# Shaping a nanobody against a bacterial coiled-coil protein

The starting design is a nanobody (VHH) with no reliably predicted position on its target, a coiled coil domain-containing protein from Rhodobacterales.

Target sequence: MDRKDAFQEKMQAQLDEWTAEIAKLRAQAEQAQADAKLKYLEEIDTLREHQLKAELKLKEIQDAQGEAWKDMKSGAEAAWDNMNDAMKTAWKRFS

Starting nanobody: EVQLVESGGGLVQAGGSLRLSCVASGIIIGRNAMAWYRQPPGNERDWVATIALGRIYYADSVKGRFTVSRDNAKNTLYLQMNSLEPEDTATYYCWDFFHDIWGQGTLVTVSS

This is the structural model for those sequences.
């Protein structure tokens, strides 16, 4: 496994874990009362926007030729930090 | 293009069993969050179950009677429905959380 593959595998694993966590939050929202449910689903939409941005960054790295992916690492790491912060905020609101 | 196609619905007597299938194309179900929803006649769509990264969550109304599984080789999600009750009568949909894509639905009718 080369360094690019290792980086992609690590990032994909974290993205998969966030997908599972967001799915759990949505399952909780589906059982909420109608007025609370709408608010929780809006929060989930916000998380999904961050997730889509993170996925796009990973795809850019996957498509990069040769060593070009190394120049994309900081942008990908920033997207991961934003997603992690959004998840922390969401867990506080759902807890 | 992402497509989900449900099948396996039909008429069954109370206490019976059915297995629903959701065949996916354009995605790999093993990496996605997938869900089953159902819409009883004249009612809103209800959440049934969710699977993500090997974690499975069930609505209280179906827990212990319904089982979600997947076959990654066939890219297929299953819903095994046992001890069916008339209240389980609905059109069942599979749903891809990430792409917000629904299947066409498969009708399950449970007669008393």
């Amino acid at each position: 496994m080369d360094r690019k593959d290792a980086f992609q595998e690590k990032m994909q694993a974290q993205l998969d874990e966030w997908t599972a966590e967001i799915a759990k939050l949505r399952a909780q929202a589906e059982q909420a009362q109608a007025d609370a449910k709408l608010k929780y689903l809006e929060e989930i939409d916000t998380l999904r926007e961050h997730q889509l941005k993170a996925e796009l960054k990973l795809k850019e790295i996957q498509d990069a030729q040769g060593e070009a992916w190394k120049d994309m690492k900081s942008g990908a790491e920033a997207a991961w930090d934003n997603m992690n912060d959004a998840m922390k905020t969401a867990w506080k609101r759902f807890s | 293009e992402v497509q989900l196609v449900e099948s396996g619905g039909g008429l069954v007597q109370a206490g019976g069993s059915l297995r629903l299938s959701c065949v996916a194309s354009g995605i790999i179900i093993g990496r996605n969050a997938m869900a089953w929803y159902r819409q009883p006649p004249g009612n809103e769509r209800d959440w049934v179950a969710t699977i993500a990264l090997g974690r499975i969550y069930y609505a209280d109304s179906v827990k212990g009677r319904f089982t979600v599984s997947r076959d990654n080789a066939k890219n297929t999600l299953y819903l095994q429905m046992n001890s069916l009750e008339p209240e389980d009568t609905a059109t069942y949909y599979c749903w891809d959380f990430f792409h917000d894509i629904w299947g066409q639905g498969t009708l399950v009718t449970v007669s008393s």

All structures here are modeled, and every effect on binding is a prediction rather than a measurement. Residues are numbered sequentially along each chain, not by an antibody scheme. Each trial makes substitutions in the current lead, the best nanobody so far.

## Trial 1

What happens with A52L in CDR2, together with F97V and F98Q in CDR3?

Result: The variant scores below the starting design, which stays the lead. Position 52 grows, while two aromatic rings give way to a small branched side chain and a polar amide. Neither design docks reliably, so contacts cannot explain the decline.

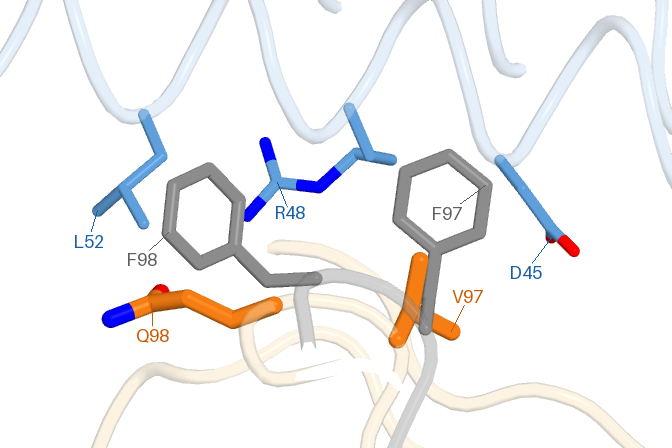
F98Q and F97V, with the old binder overlaid on the new pose, showing old side chains in gray, new ones in orange and target D45, R48 and L52 in blue. Each close-up shows one of several predicted models, with close polar atoms joined by dashes; a bond that most other predictions lack is treated as absent in the text.

## Trial 2

What does F98A do alone?

Result: Predicted affinity is about unchanged, and the starting design is kept. With the ring removed, the nanobody does settle into a pose, with the A98 backbone hydrogen-bonded to target R48. Such a bond needs no large side chain.

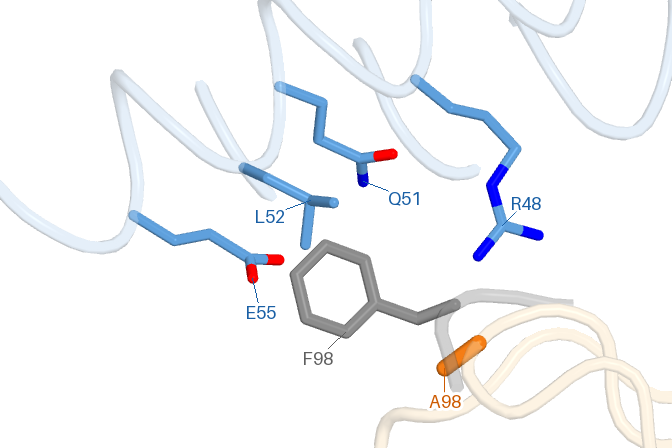
F98A beside target R48, Q51, L52 and E55.

## Trial 3

How does W95R, at the base of CDR3, fare?

Result: It is predicted to destabilize the complex and is dropped. A broad aromatic surface becomes a flexible, positively charged chain, but without a dependable pose for either design, the cause stays open.

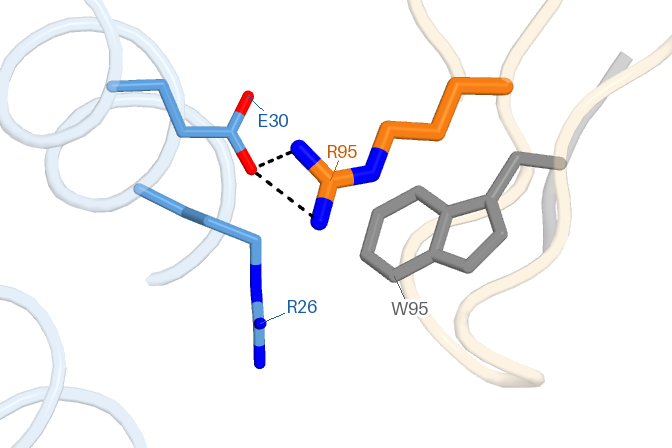
W95R near target R26 and E30.

## Trial 4

What if A33Y in CDR1 accompanies F97W and F98H?

Result: This variant is expected to be a weaker binder, so the starting design remains. Positions 33 and 97 gain bulk, and 98 becomes more polar. Placement is still uncertain, and no single substitution can be blamed.

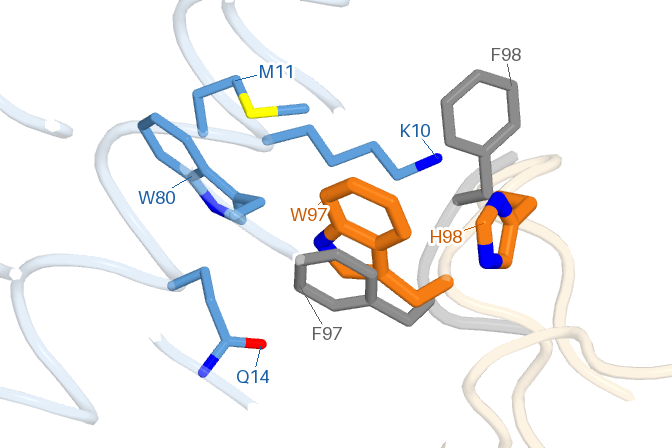
F97W and F98H near target K10, M11, Q14 and W80, with the old binder overlaid on the new pose.

## Trial 5

What follows from N32S and M34L in CDR1, combined with F97L?

Result: Predicted affinity increases, and all three substitutions enter the current lead. The nanobody now has a defined pose. Its L97 rests against target R26 and R48, with a backbone hydrogen bond to R48. Binder S32 only grazes target T19, and L34 makes no lasting contact.

Leucine may suit the site because arginine offers a nonpolar stalk beneath its charged tip, although the trial does not separate the three contributions.

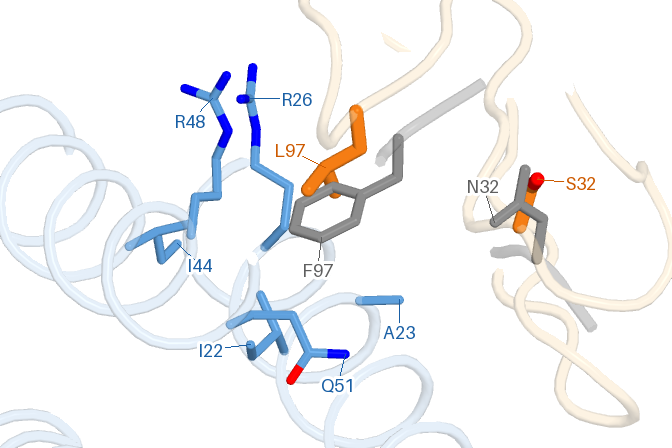
F97L and N32S with target I22, A23, R26, I44, R48 and Q51.

## Trial 6

What about R31F in CDR1, with Y57R and Y58G in CDR2?

Result: The variant scores far below the current lead and is discarded. In the lead, R31 lies against target Q12 and forms a salt bridge with D16. Binder Y57 covers target K24 and A27, while the Y58 backbone hydrogen-bonds to target Q31.

The variant has no reliable pose. Phenylalanine cannot form the salt bridge, and arginine at 57 might repel target K24, so either could contribute.

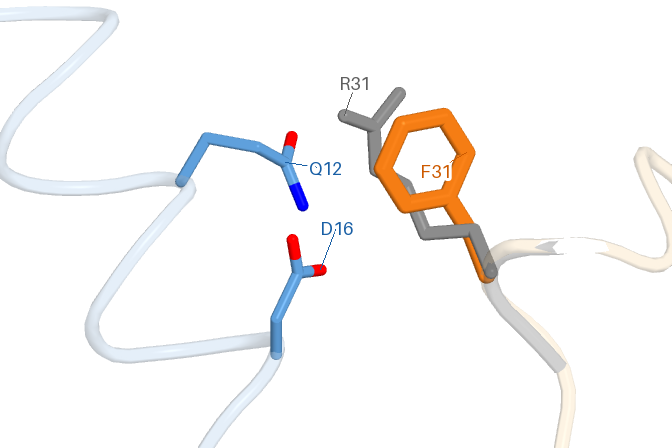
R31F beside target Q12 and D16, with the variant overlaid on the earlier pose.

## Trial 7

How does CDR3 respond to L97Y, F98I and D100N?

Result: The variant scores about level with the current lead, which is retained. Y97 keeps leucine's packing against target R26 and R48 and adds I22 and I44, but loses the backbone hydrogen bond. I98 keeps its own backbone bond and contact with target I22 and Q51, giving up packing against T19 and R48.

Binder position 100 loses a faint touch on target R48, while binder H99 gains a hydrogen bond to target E55. The gains and losses plausibly cancel.

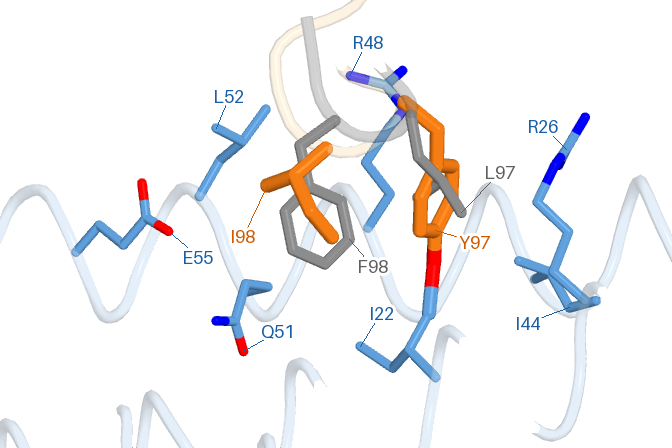
F98I and L97Y among target I22, R26, I44, R48, Q51, L52 and E55.

## Trial 8

What is the effect of Y57N by itself?

Result: Predicted affinity decreases, so tyrosine stays. Its ring spans target K24 and A27, whereas the shorter asparagine meets target A20 in a shifted pose. Framework Y37 gains contacts with target A23 and A27, but binder R31 loses its hold on target Q12 and D16, including the salt bridge. Binder E44 also approaches the like-charged target E30. The tyrosine therefore seems to help position the whole nanobody.

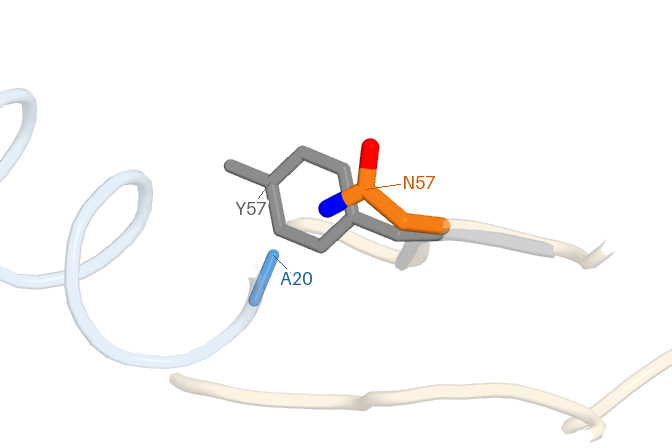
Y57N beside target A20, with the old binder overlaid on the new pose.

## Trial 9

Where do L53V and Y57Q in CDR2, plus D100S, take the design?

Result: The variant is expected to be a much weaker binder and is set aside. In the lead, L53 leans on target D16 and A20, Y57 covers target K24 and A27, and D100 hardly reaches the target. Shortening the leucine and removing the ring may strip CDR2 of support, but the variant docks too uncertainly to show this.

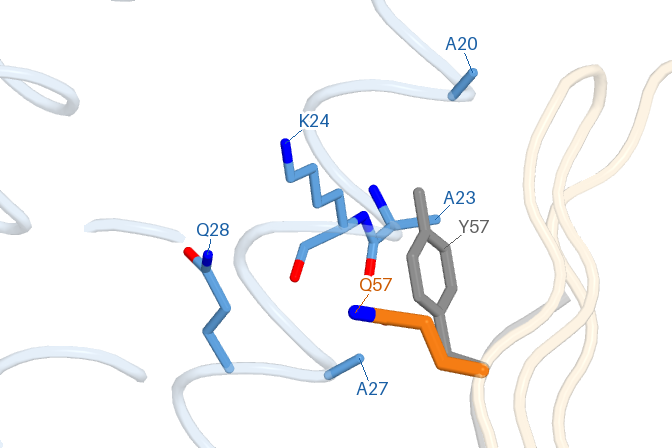
Y57Q overlaid on the earlier pose, near target A20, A23, K24, A27 and Q28.

## Trial 10

What does L97W do in CDR3?

Result: It is predicted to destabilize the complex, and leucine is kept. Tryptophan adds target I22 and I44 to the packing against R26 and R48. However, binder positions 97 and 98 both lose their backbone bonds to target R48, F98 leaves target I22, and R31 no longer packs against target D16. The large ring appears to gain contacts at the expense of other residues.

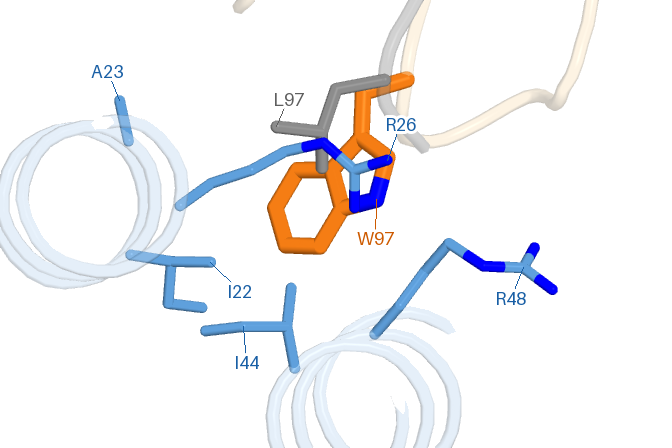
L97W among target I22, A23, R26, I44 and R48.

## Trial 11

How do L53G and R55K in CDR2 fare alongside D100N?

Result: Predicted affinity decreases sharply, leaving the current lead in place. No clear pose survives. Glycine removes the side chain that meets target D16 and A20. Binder R55 had formed a salt bridge with target E17 and rested on A20; lysine keeps the charge but has a different reach and hydrogen-bonding geometry. These two are likelier causes than D100N, which alters a marginal contact, though none is isolated.

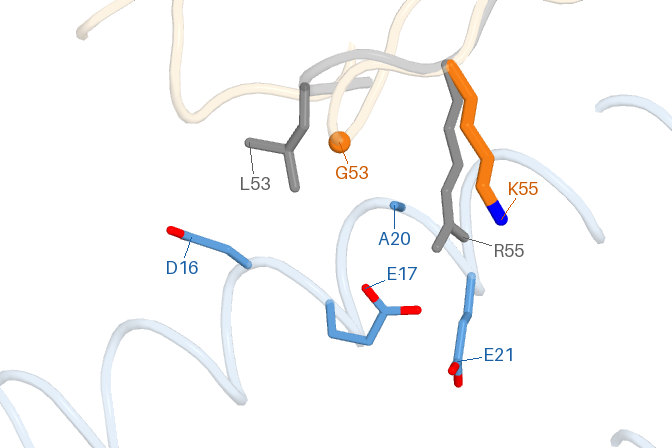
L53G and R55K overlaid on the earlier pose, facing target D16, E17, A20 and E21.

## Trial 12

What comes of A33I in CDR1?

Result: The variant scores far below the current lead, so alanine stays. A33 just brushes target T19 and A23, and with isoleucine the nanobody cannot be placed reliably. A light contact may mark a gap too narrow for a larger side chain.

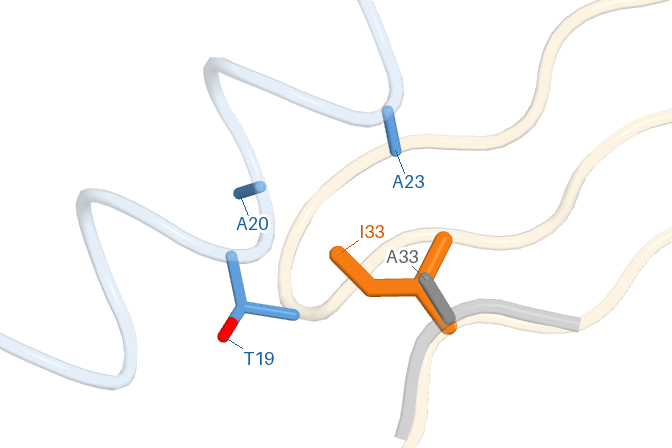
A33I overlaid on the earlier pose, opposite target T19, A20 and A23.

## Trial 13

What if Y57N is combined with A59T and D100E?

Result: The set is predicted to destabilize the complex greatly and is not kept. The ring that covers target K24 and A27 is removed, and the pose becomes uncertain. The decline exceeds that of Y57N alone, suggesting an added cost from the other substitutions. Contacts do not explain that cost, since binder A59 and D100 scarcely engage the target.

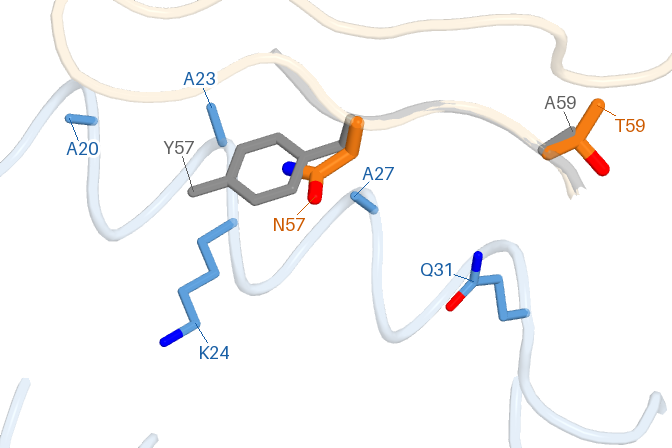
Y57N and A59T overlaid on the earlier pose, with target A20, A23, K24, A27 and Q31.

## Trial 14

How does H99Y in CDR3 fare?

Result: It is predicted to stabilize the complex, and Y99 joins the current lead. Histidine only skims target R48, whereas tyrosine lies against target L52. The larger aromatic ring probably helps by covering this nonpolar side chain.

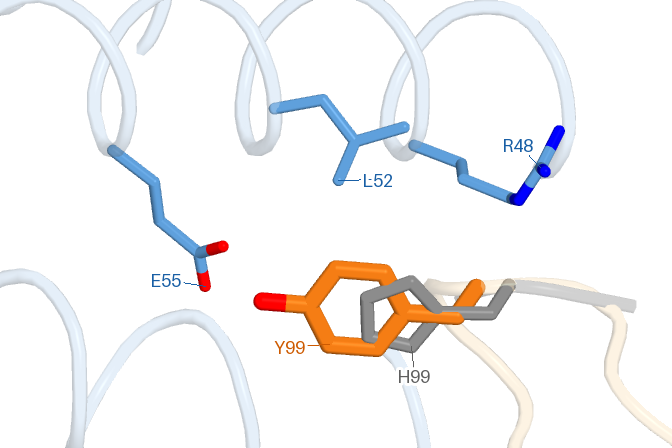
H99Y beside target R48, L52 and E55.

## Trial 15

What do S32A, Y57L and D100T, one in each CDR, do together?

Result: Predicted affinity decreases steeply, and none is carried forward. In the lead, S32 lightly touches target T19 and D100 has no persistent partner, leaving Y57, on target K24 and A27, as the main contact at stake. The variant lacks a settled pose. Hydrophobicity alone may not replace the flat ring, although the other substitutions could also matter.

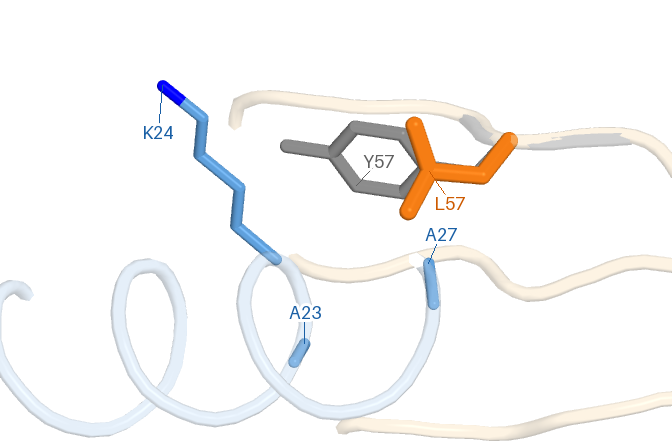
Y57L overlaid on the earlier pose, near target A23, K24 and A27.

## Trial 16

What does L97W do now that the binder carries Y99?

Result: This variant is expected to be a far weaker binder, and L97 remains. Tryptophan trades leucine's contact with target R26 for I22, I44 and R48, plus a hydrogen bond to Q51. Binder Y57 gains target A23, but L53 loses target A20, R55 loses its salt bridge to target E17, and F98 leaves target I22. Again, the bulk seems to disturb contacts elsewhere.

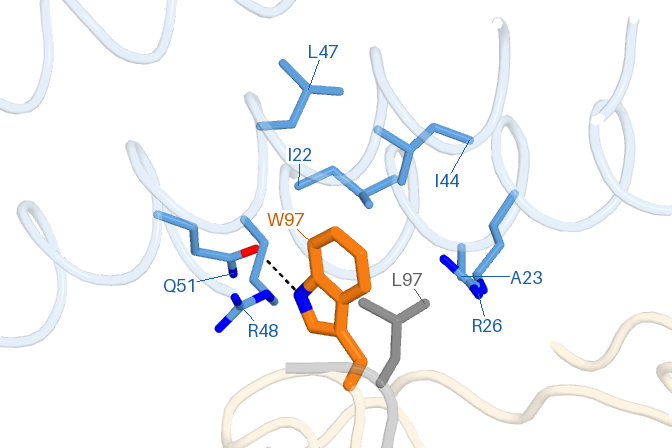
L97W amid target I22, R26, I44, R48 and Q51.

## Trial 17

And what about L97V?

Result: It scores far below the current lead, which keeps leucine. L97 reaches target R26, while the valine variant has no dependable pose. Valine is shorter and branches next to the backbone, so it may miss that contact or alter the loop's shape.

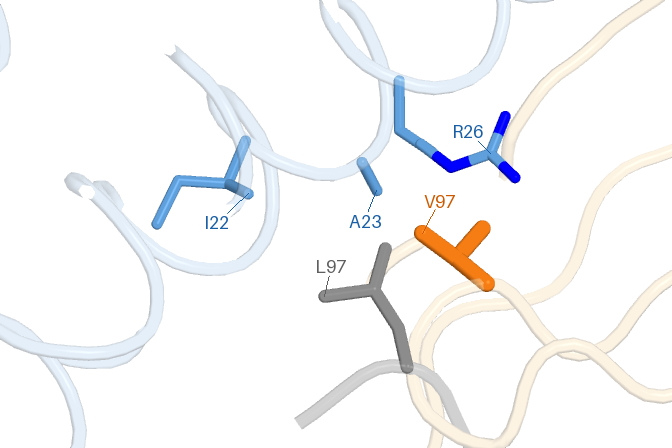
L97V near target I22, A23 and R26.

## Trial 18

What happens with F98M in CDR3?

Result: Predicted affinity increases greatly, and this variant becomes the current lead. Methionine preserves phenylalanine's packing against target I22, R48 and Q51 and the backbone bond to R48, while exchanging target T19 for L52. Binder A52 now meets target A20, and binder L97 gains packing against target R48.

A flexible, unbranched side chain may fit between these helical residues better than a rigid ring, letting other parts of the nanobody settle closer.

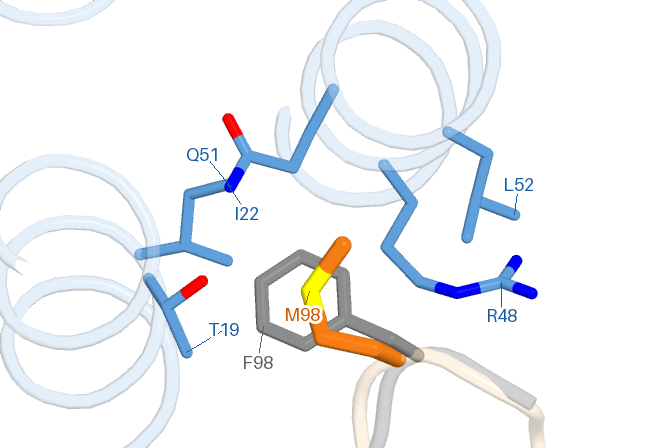
F98M among target T19, I22, R48, Q51 and L52.

## What this target wants

The best design carries N32S, M34L, F97L, F98M and H99Y. It has a confidently modeled interface and is expected to be a much stronger binder than the starting design.

Final nanobody: EVQLVESGGGLVQAGGSLRLSCVASGIIIGRSALAWYRQPPGNERDWVATIALGRIYYADSVKGRFTVSRDNAKNTLYLQMNSLEPEDTATYYCWDLMYDIWGQGTLVTVSS

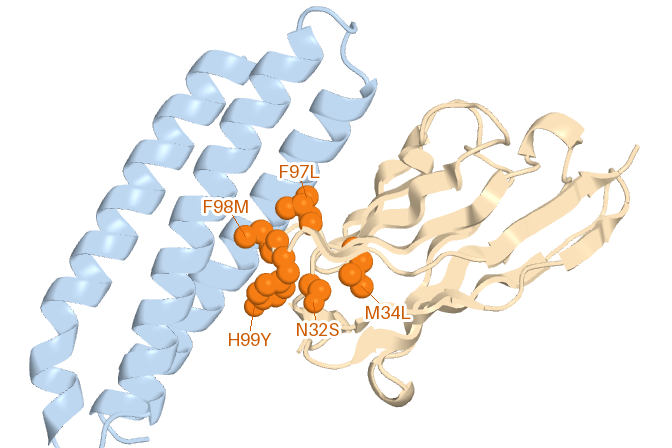
The final complex, with the target in pale blue, the binder in pale orange and the side chains that differ from the start as orange spheres.

In CDR3, the predictions favor medium-sized nonpolar side chains at 97 and 98. Leucine and methionine together cover target I22, R26, R48, Q51 and L52, and both backbones hydrogen-bond to R48. Aromatic residues flank them, with W95 on target R26 and Y99 on target L52.

Elsewhere, the models favor arginines opposite acidic residues: binder R31 with target D16, and R55 with target E17. Binder A52 and L53 supply nonpolar contact around target A20, and the Y57 ring covers target K24 and A27. The framework contributes too, with Y37 hydrogen-bonding to target R26 and E30, and W47 lying across target A27, E30 and Q31.

The predictions disfavor tryptophan or valine at binder position 97, arginine at 95, added bulk at 33 and replacement of Y57. They favor side chains that fit their own site while preserving the salt bridges and backbone hydrogen bonds across the rest of the interface.